Target, the cAMP-binding domain of a bacterial CRP or protein kinase regulatory subunit: MQVLRDHFEKIISLTDTEFSYISSFFRHRKVMKKQFILQEGDPVSHEYFVVKGCLKAYVLDSEDKTHILSFALADWWTSDYQALYTHTPSSIFLEAVVPTEIYYIAQEDKERLCAEMHKVEHFWRKKNAMGYVGLQRRILSMLTHNAKDRYEQLLQQYPALFQVVPKQDLAAFLGVSRETLSRLYSKKM

Starting binder, a nanobody: DVQLVESGGGSVQAGGSLRLSCAASGRTISTFIVAWFRQAPGKEREFVVAIDAYLRATSYADSVKGRFTISVDNAKDTVYLQMNSLKPEDTAVYYCAAKDRGGYYWSEYEYWGLGTQVTVSS

The site spanned the target's helices around K10, K127 to S141 and Q153 to Q163, plus A74, D75 and W76. The nanobody met it mainly through CDR3, with support from CDR2, CDR1 and the framework. Both chains are numbered sequentially, without an antibody scheme, and residues belong to the binder unless labelled as the target's. Every structure and outcome here was computed, and none was tested experimentally.

## Variant 1: Y54W/S59G

In CDR2, Y54 grazed target V3, V51 and A74, while S59 hydrogen-bonded to target L155's backbone and lay against L155 and P159. Predicted binding was essentially unchanged, so the start remained the running best. W54 found no lasting contact and G59 lost the bond, suggesting that neither original side chain was essential.

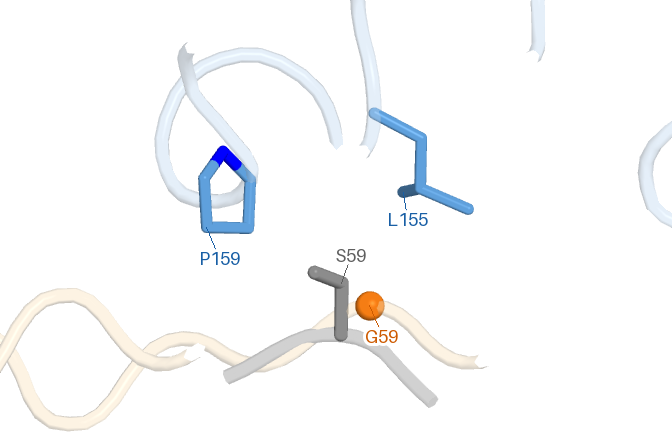
S59G beside target L155 and P159, with the old side chain gray, the new one orange and the target blue. The close-ups each come from a single predicted structure, whose polar contacts are dashed; only those that persist from model to model count as bonds in the text.

## Variant 2: T31S/Y54F/R101G

T31 in CDR1 rested on target K10, Y54 made only light contact, and R101 in CDR3 hydrogen-bonded to target A74 and W76. These edits were expected to hurt badly. The model could not place the binder reliably. Trading an anchoring arginine for flexible glycine was a plausible cause, though it was not isolated.

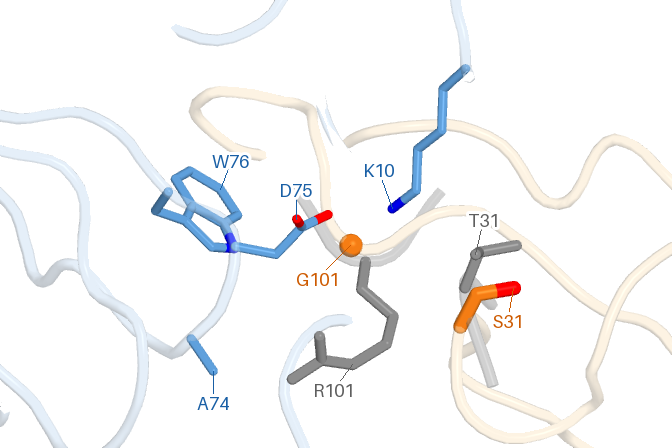
R101G and T31S with target K10, A74, D75 and W76.

## Variant 3: I33L/L55H

I33 in CDR1 sat against target Y158 and P159, and L55 in CDR2 brushed target A74 and A160. The variant was inferior by the score. L33 shifted toward target Q157 and H55 reached target L73, but K99 lost its packing and backbone bond to Q157, which may have outweighed the gains.

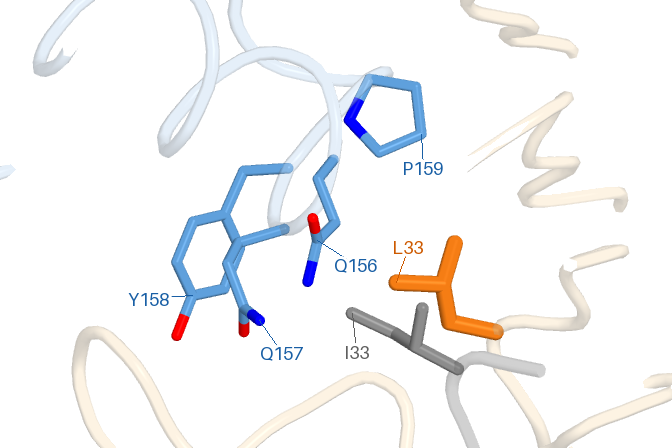
I33L near target Q156 to P159.

## Variant 4: L55F/K99S

L55 lay at the edge of the contact, whereas K99 in CDR3 both leaned on and hydrogen-bonded to target Q157. Binding was predicted to weaken sharply, and no dependable complex emerged. Serine may have been too short to cover Q157, or phenylalanine too bulky at 55.

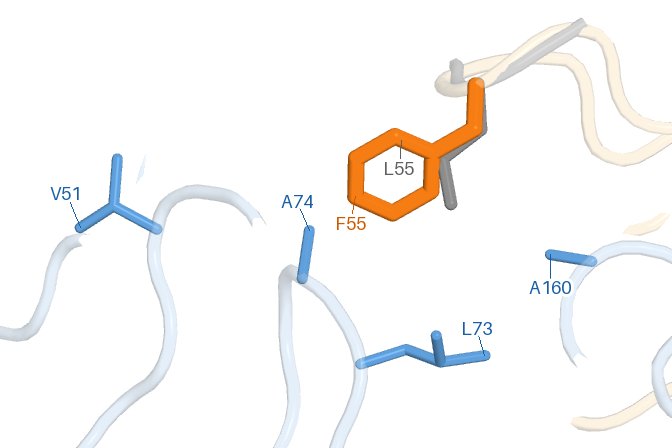
L55F laid onto the earlier pose, with target V51, L73, A74 and A160.

## Variant 5: G102S/Y109W

In CDR3, G102 skimmed target K10, D75 and W76, and Y109 hydrogen-bonded to target Q156's backbone. The pair was expected to help and became the running best.

S102 nestled against target D75 and W76, bonding to D75's backbone and to target K127. W109 lay against target Q157. A small hydroxyl probably suited this polar spot, although the indole's broad face could also have contributed.

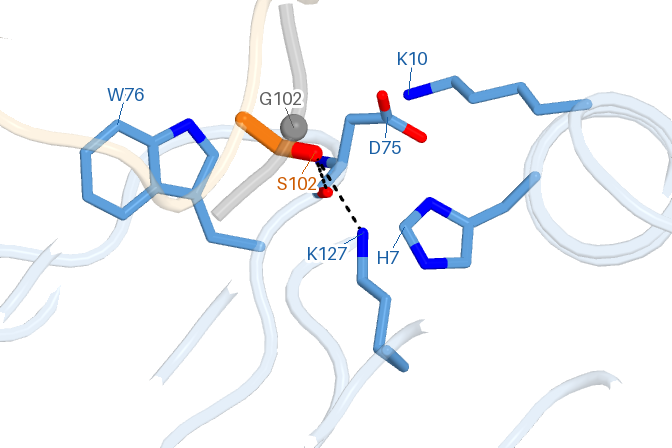
G102S among target H7, K10, D75, W76 and K127.

## Variant 6: Y54R/W106A/E108S

Y54 still hardly reached the target. In CDR3, W106 now lay among target R138, S141, Q153, L154, F173 and L174, and E108 rested on target R137. Together the edits were predicted to strengthen binding, and all were carried forward.

R54 formed a salt bridge with target D75 and a hydrogen bond to target V51's backbone. S108 and the backbone of A106 bonded to target R137, and D100 no longer sat close to the like-charged target D75. Better charge matching may explain the gain, which came despite the loss of the tryptophan's extensive packing.

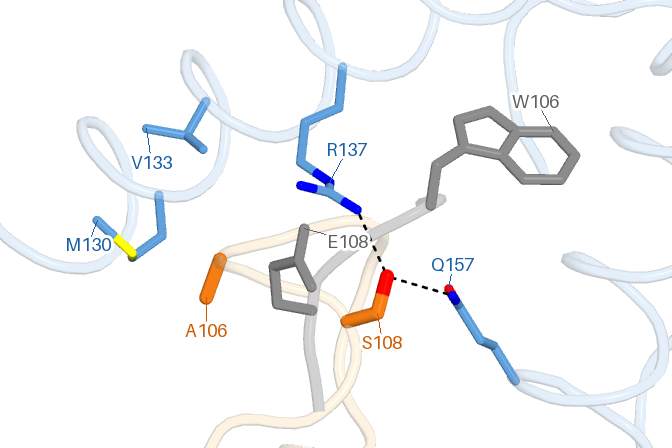
W106A and E108S near target M130, R137 and Q157, with the old binder laid onto the new pose.

## Variant 7: I33T/K99L

By now I33 only grazed target Q156 and Q157, while K99 lay on Q157 and hydrogen-bonded to target Y158. This variant was superior by the score and took over as the running best.

T33 bonded to target Q157's backbone, L99 covered target Q157 and Y158, and W109 gained contact with target Q156. Threonine supplied a short hydrogen-bonding group, and leucine probably kept lysine's packing without the cost of burying a charge.

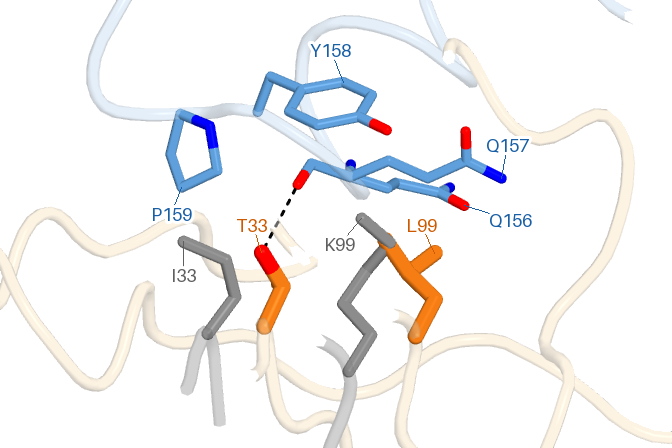
K99L and I33T beside target Q156 to P159.

## Variant 8: G103Y/S107G

Both CDR3 residues made only faint contact, G103 with target W76 and Y158, and S107 with target R137, Q153 and Q157. Predicted binding strengthened, and both edits were kept.

Y103 lay against target K127 and M130, with its backbone bonded to target Y158, and G107's backbone bonded to target Q157. Y104 gained contact with target R138 as Y105 withdrew from it. The new ring likely filled unused space, while glycine may have let the loop sit closer.

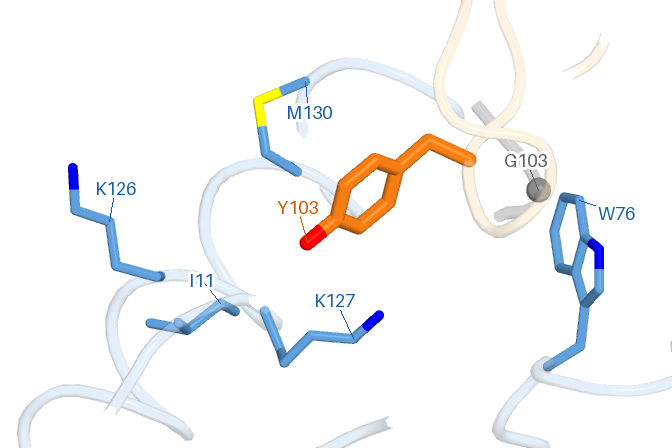
G103Y with target I11, W76, K126, K127 and M130.

## Variant 9: L99E/G107A

L99 rested on target Q157, and G107 bonded to the same residue through its backbone. The edits were expected to hurt considerably. E99 added a hydrogen bond to Q157 and A107 kept the backbone bond, but S102 lost target D75 and K127. A partly buried charge or an extra methyl group may have displaced the loop.

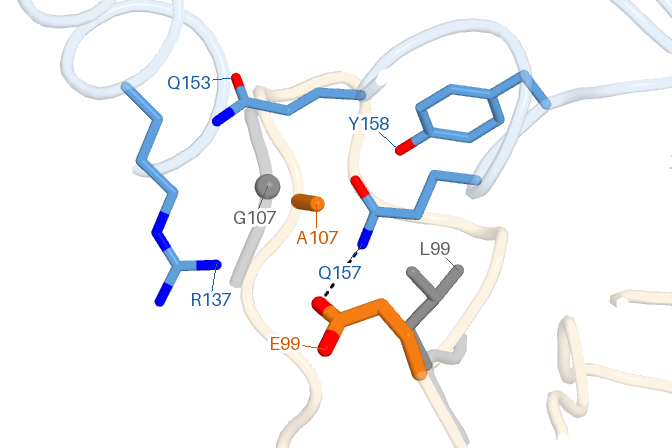
L99E and G107A near target R137, Q153, Q157 and Y158.

## Variant 10: A57V/L99K

A57 in CDR2 sat on target P159 and A160, and L99 on target Q157. By the score, this variant was far inferior. V57 extended to target Q163 and K99 regained its bond to target Y158, yet L55 left target A160 and Y104 lost its hold on target G134 and its bond to R137. The result fitted a preference for leucine at 99, though valine could also have nudged the binder aside.

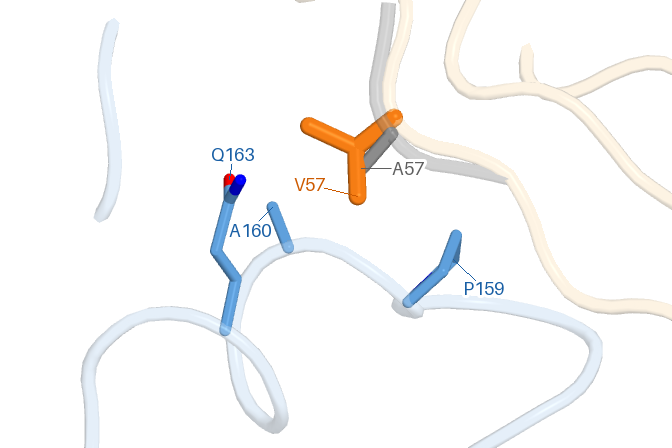
A57V beside target P159, A160 and Q163.

## Variant 11: D100G/Y104S

D100 in CDR3 had no persistent partner, while Y104 lay among target G134, R137, R138, Y158 and F173. A large drop in binding was predicted.

S104 bonded to the backbone of target G134 and L135 but no longer reached Y158 or F173, and R54 lost its salt bridge. Small polar contacts apparently could not replace the ring. G100, still without a partner, may also have loosened the loop.

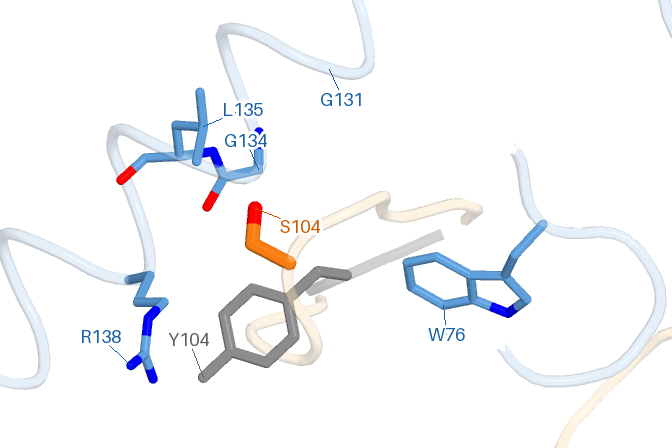
Y104S with target W76, G131, G134, L135 and R138, the old binder laid onto the new pose.

## Variant 12: D52S/Y103L

D52 in CDR2 brushed target P159 and A160, and Y103 leaned on target K127 and M130. The pair was expected to hurt severely, and the binder's placement became uncertain. Leucine may have matched those long side chains less well than a flat ring, or D52 may have supported CDR2's shape.

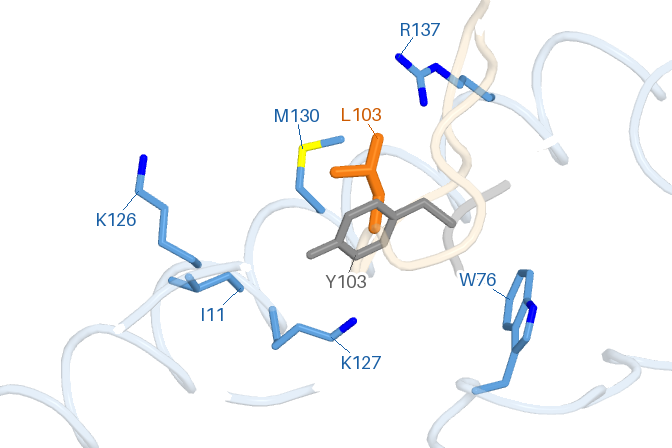
Y103L laid onto the earlier pose, near target W76, K127 and M130.

## Variant 13: S59D/Y104W/G107F

S59 touched target L155, Y104 spanned target G134 to F173, and G107 held target Q157 through its backbone. The model predicted much weaker binding.

D59 gained a salt bridge with target K188, W104 moved toward target W76, L154 and L161, and F107 reached target S141, H145 and Q153. However, the backbone bonds from 107 and 108 to target Q157 disappeared, as did the one from 104 to target R137. The bulkier rings probably forced CDR3 out of its close fit.

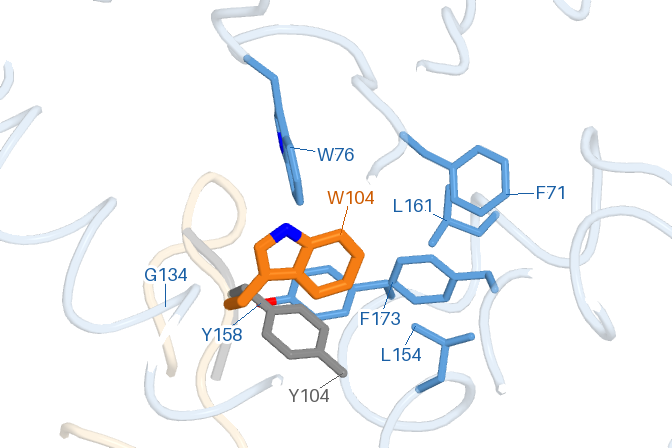
Y104W among target W76, L154, Y158, L161 and F173.

## Variant 14: R54F/S102G/G107S

R54 bonded to target V51 and D75, S102 to target K127, and G107 to target Q157. This combination scored as greatly inferior and gave no trustworthy binding position. It removed the polar groups flanking target D75 and put a side chain back at 107, and any of these changes could have mattered.

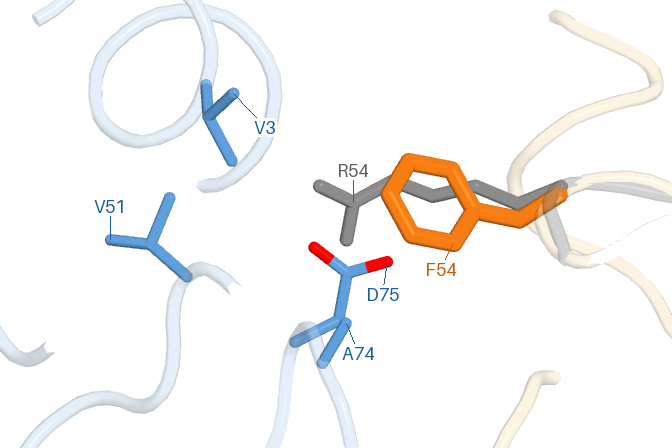
R54F laid onto the earlier pose, with target V3, V51, A74 and D75.

## Variant 15: R54Y/L99Q

R54 paired with target D75, and L99 covered target Q157. Replacing them was predicted to weaken binding greatly. Y54 still touched target A74 and D75 but could form no salt bridge, Q99 made only glancing contact, and S102 lost target D75 and K127. The charge pair and the nonpolar packing were both likely losses.

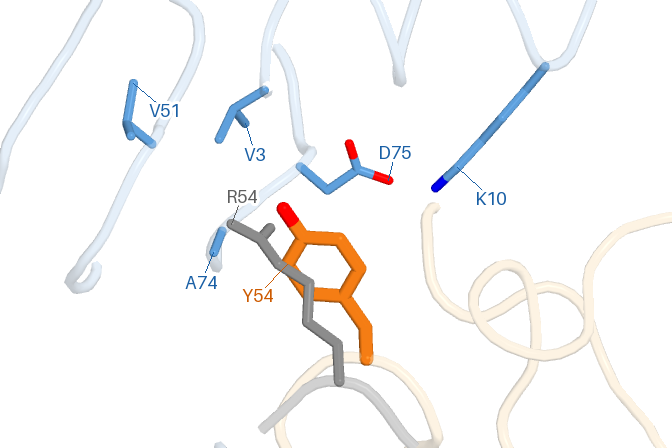
R54Y near target V3, K10, V51, A74 and D75.

## What the predictions favored

The best design was variant 8, which carried I33T/Y54R/K99L/G102S/G103Y/W106A/S107G/E108S/Y109W. It was far superior to the start by the score, with a confidently modelled interface.

Its sequence: DVQLVESGGGSVQAGGSLRLSCAASGRTISTFTVAWFRQAPGKEREFVVAIDARLRATSYADSVKGRFTISVDNAKDTVYLQMNSLKPEDTAVYYCAALDRSYYYAGSWEYWGLGTQVTVSS

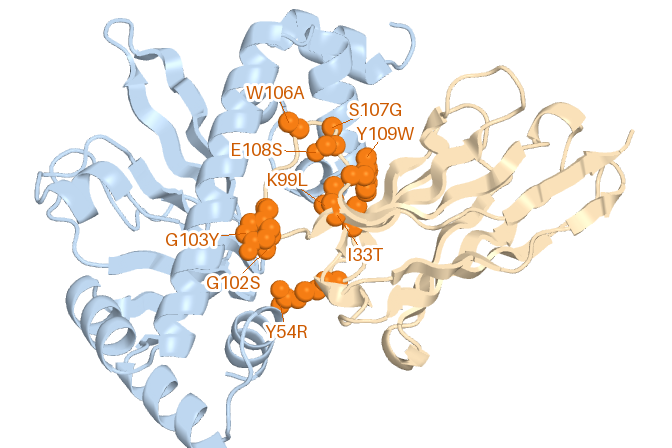
The final complex, with the target pale blue, the binder pale orange and side chains that differ from the start as orange spheres.

Edits always came in groups, so the preferences at single positions are inferences. Around target D75, the predictions favored arginines at 54 and 101 to pair with the carboxylate, and a small hydroxyl at 102 to reach target K127. Along the neighboring helix, they favored tyrosine at 103 against target K127 and M130, and tyrosine at 104 among target G134, R137, R138, Y158 and F173.

Target Q157 and Y158 were the hub. The favored binder gripped them with backbone hydrogen bonds from 103 and 105 to 108, using small residues at 106 to 108, notably glycine at 107. Threonine at 33, leucine at 99 and tryptophan at 109 closed in around Q157.

The predictions argued against losing either arginine, putting a charged or polar residue in place of L99, resizing the tyrosines at 103 and 104, or adding a side chain at 107. New contacts were generally not expected to help when they cost CDR3 its existing hydrogen bonds.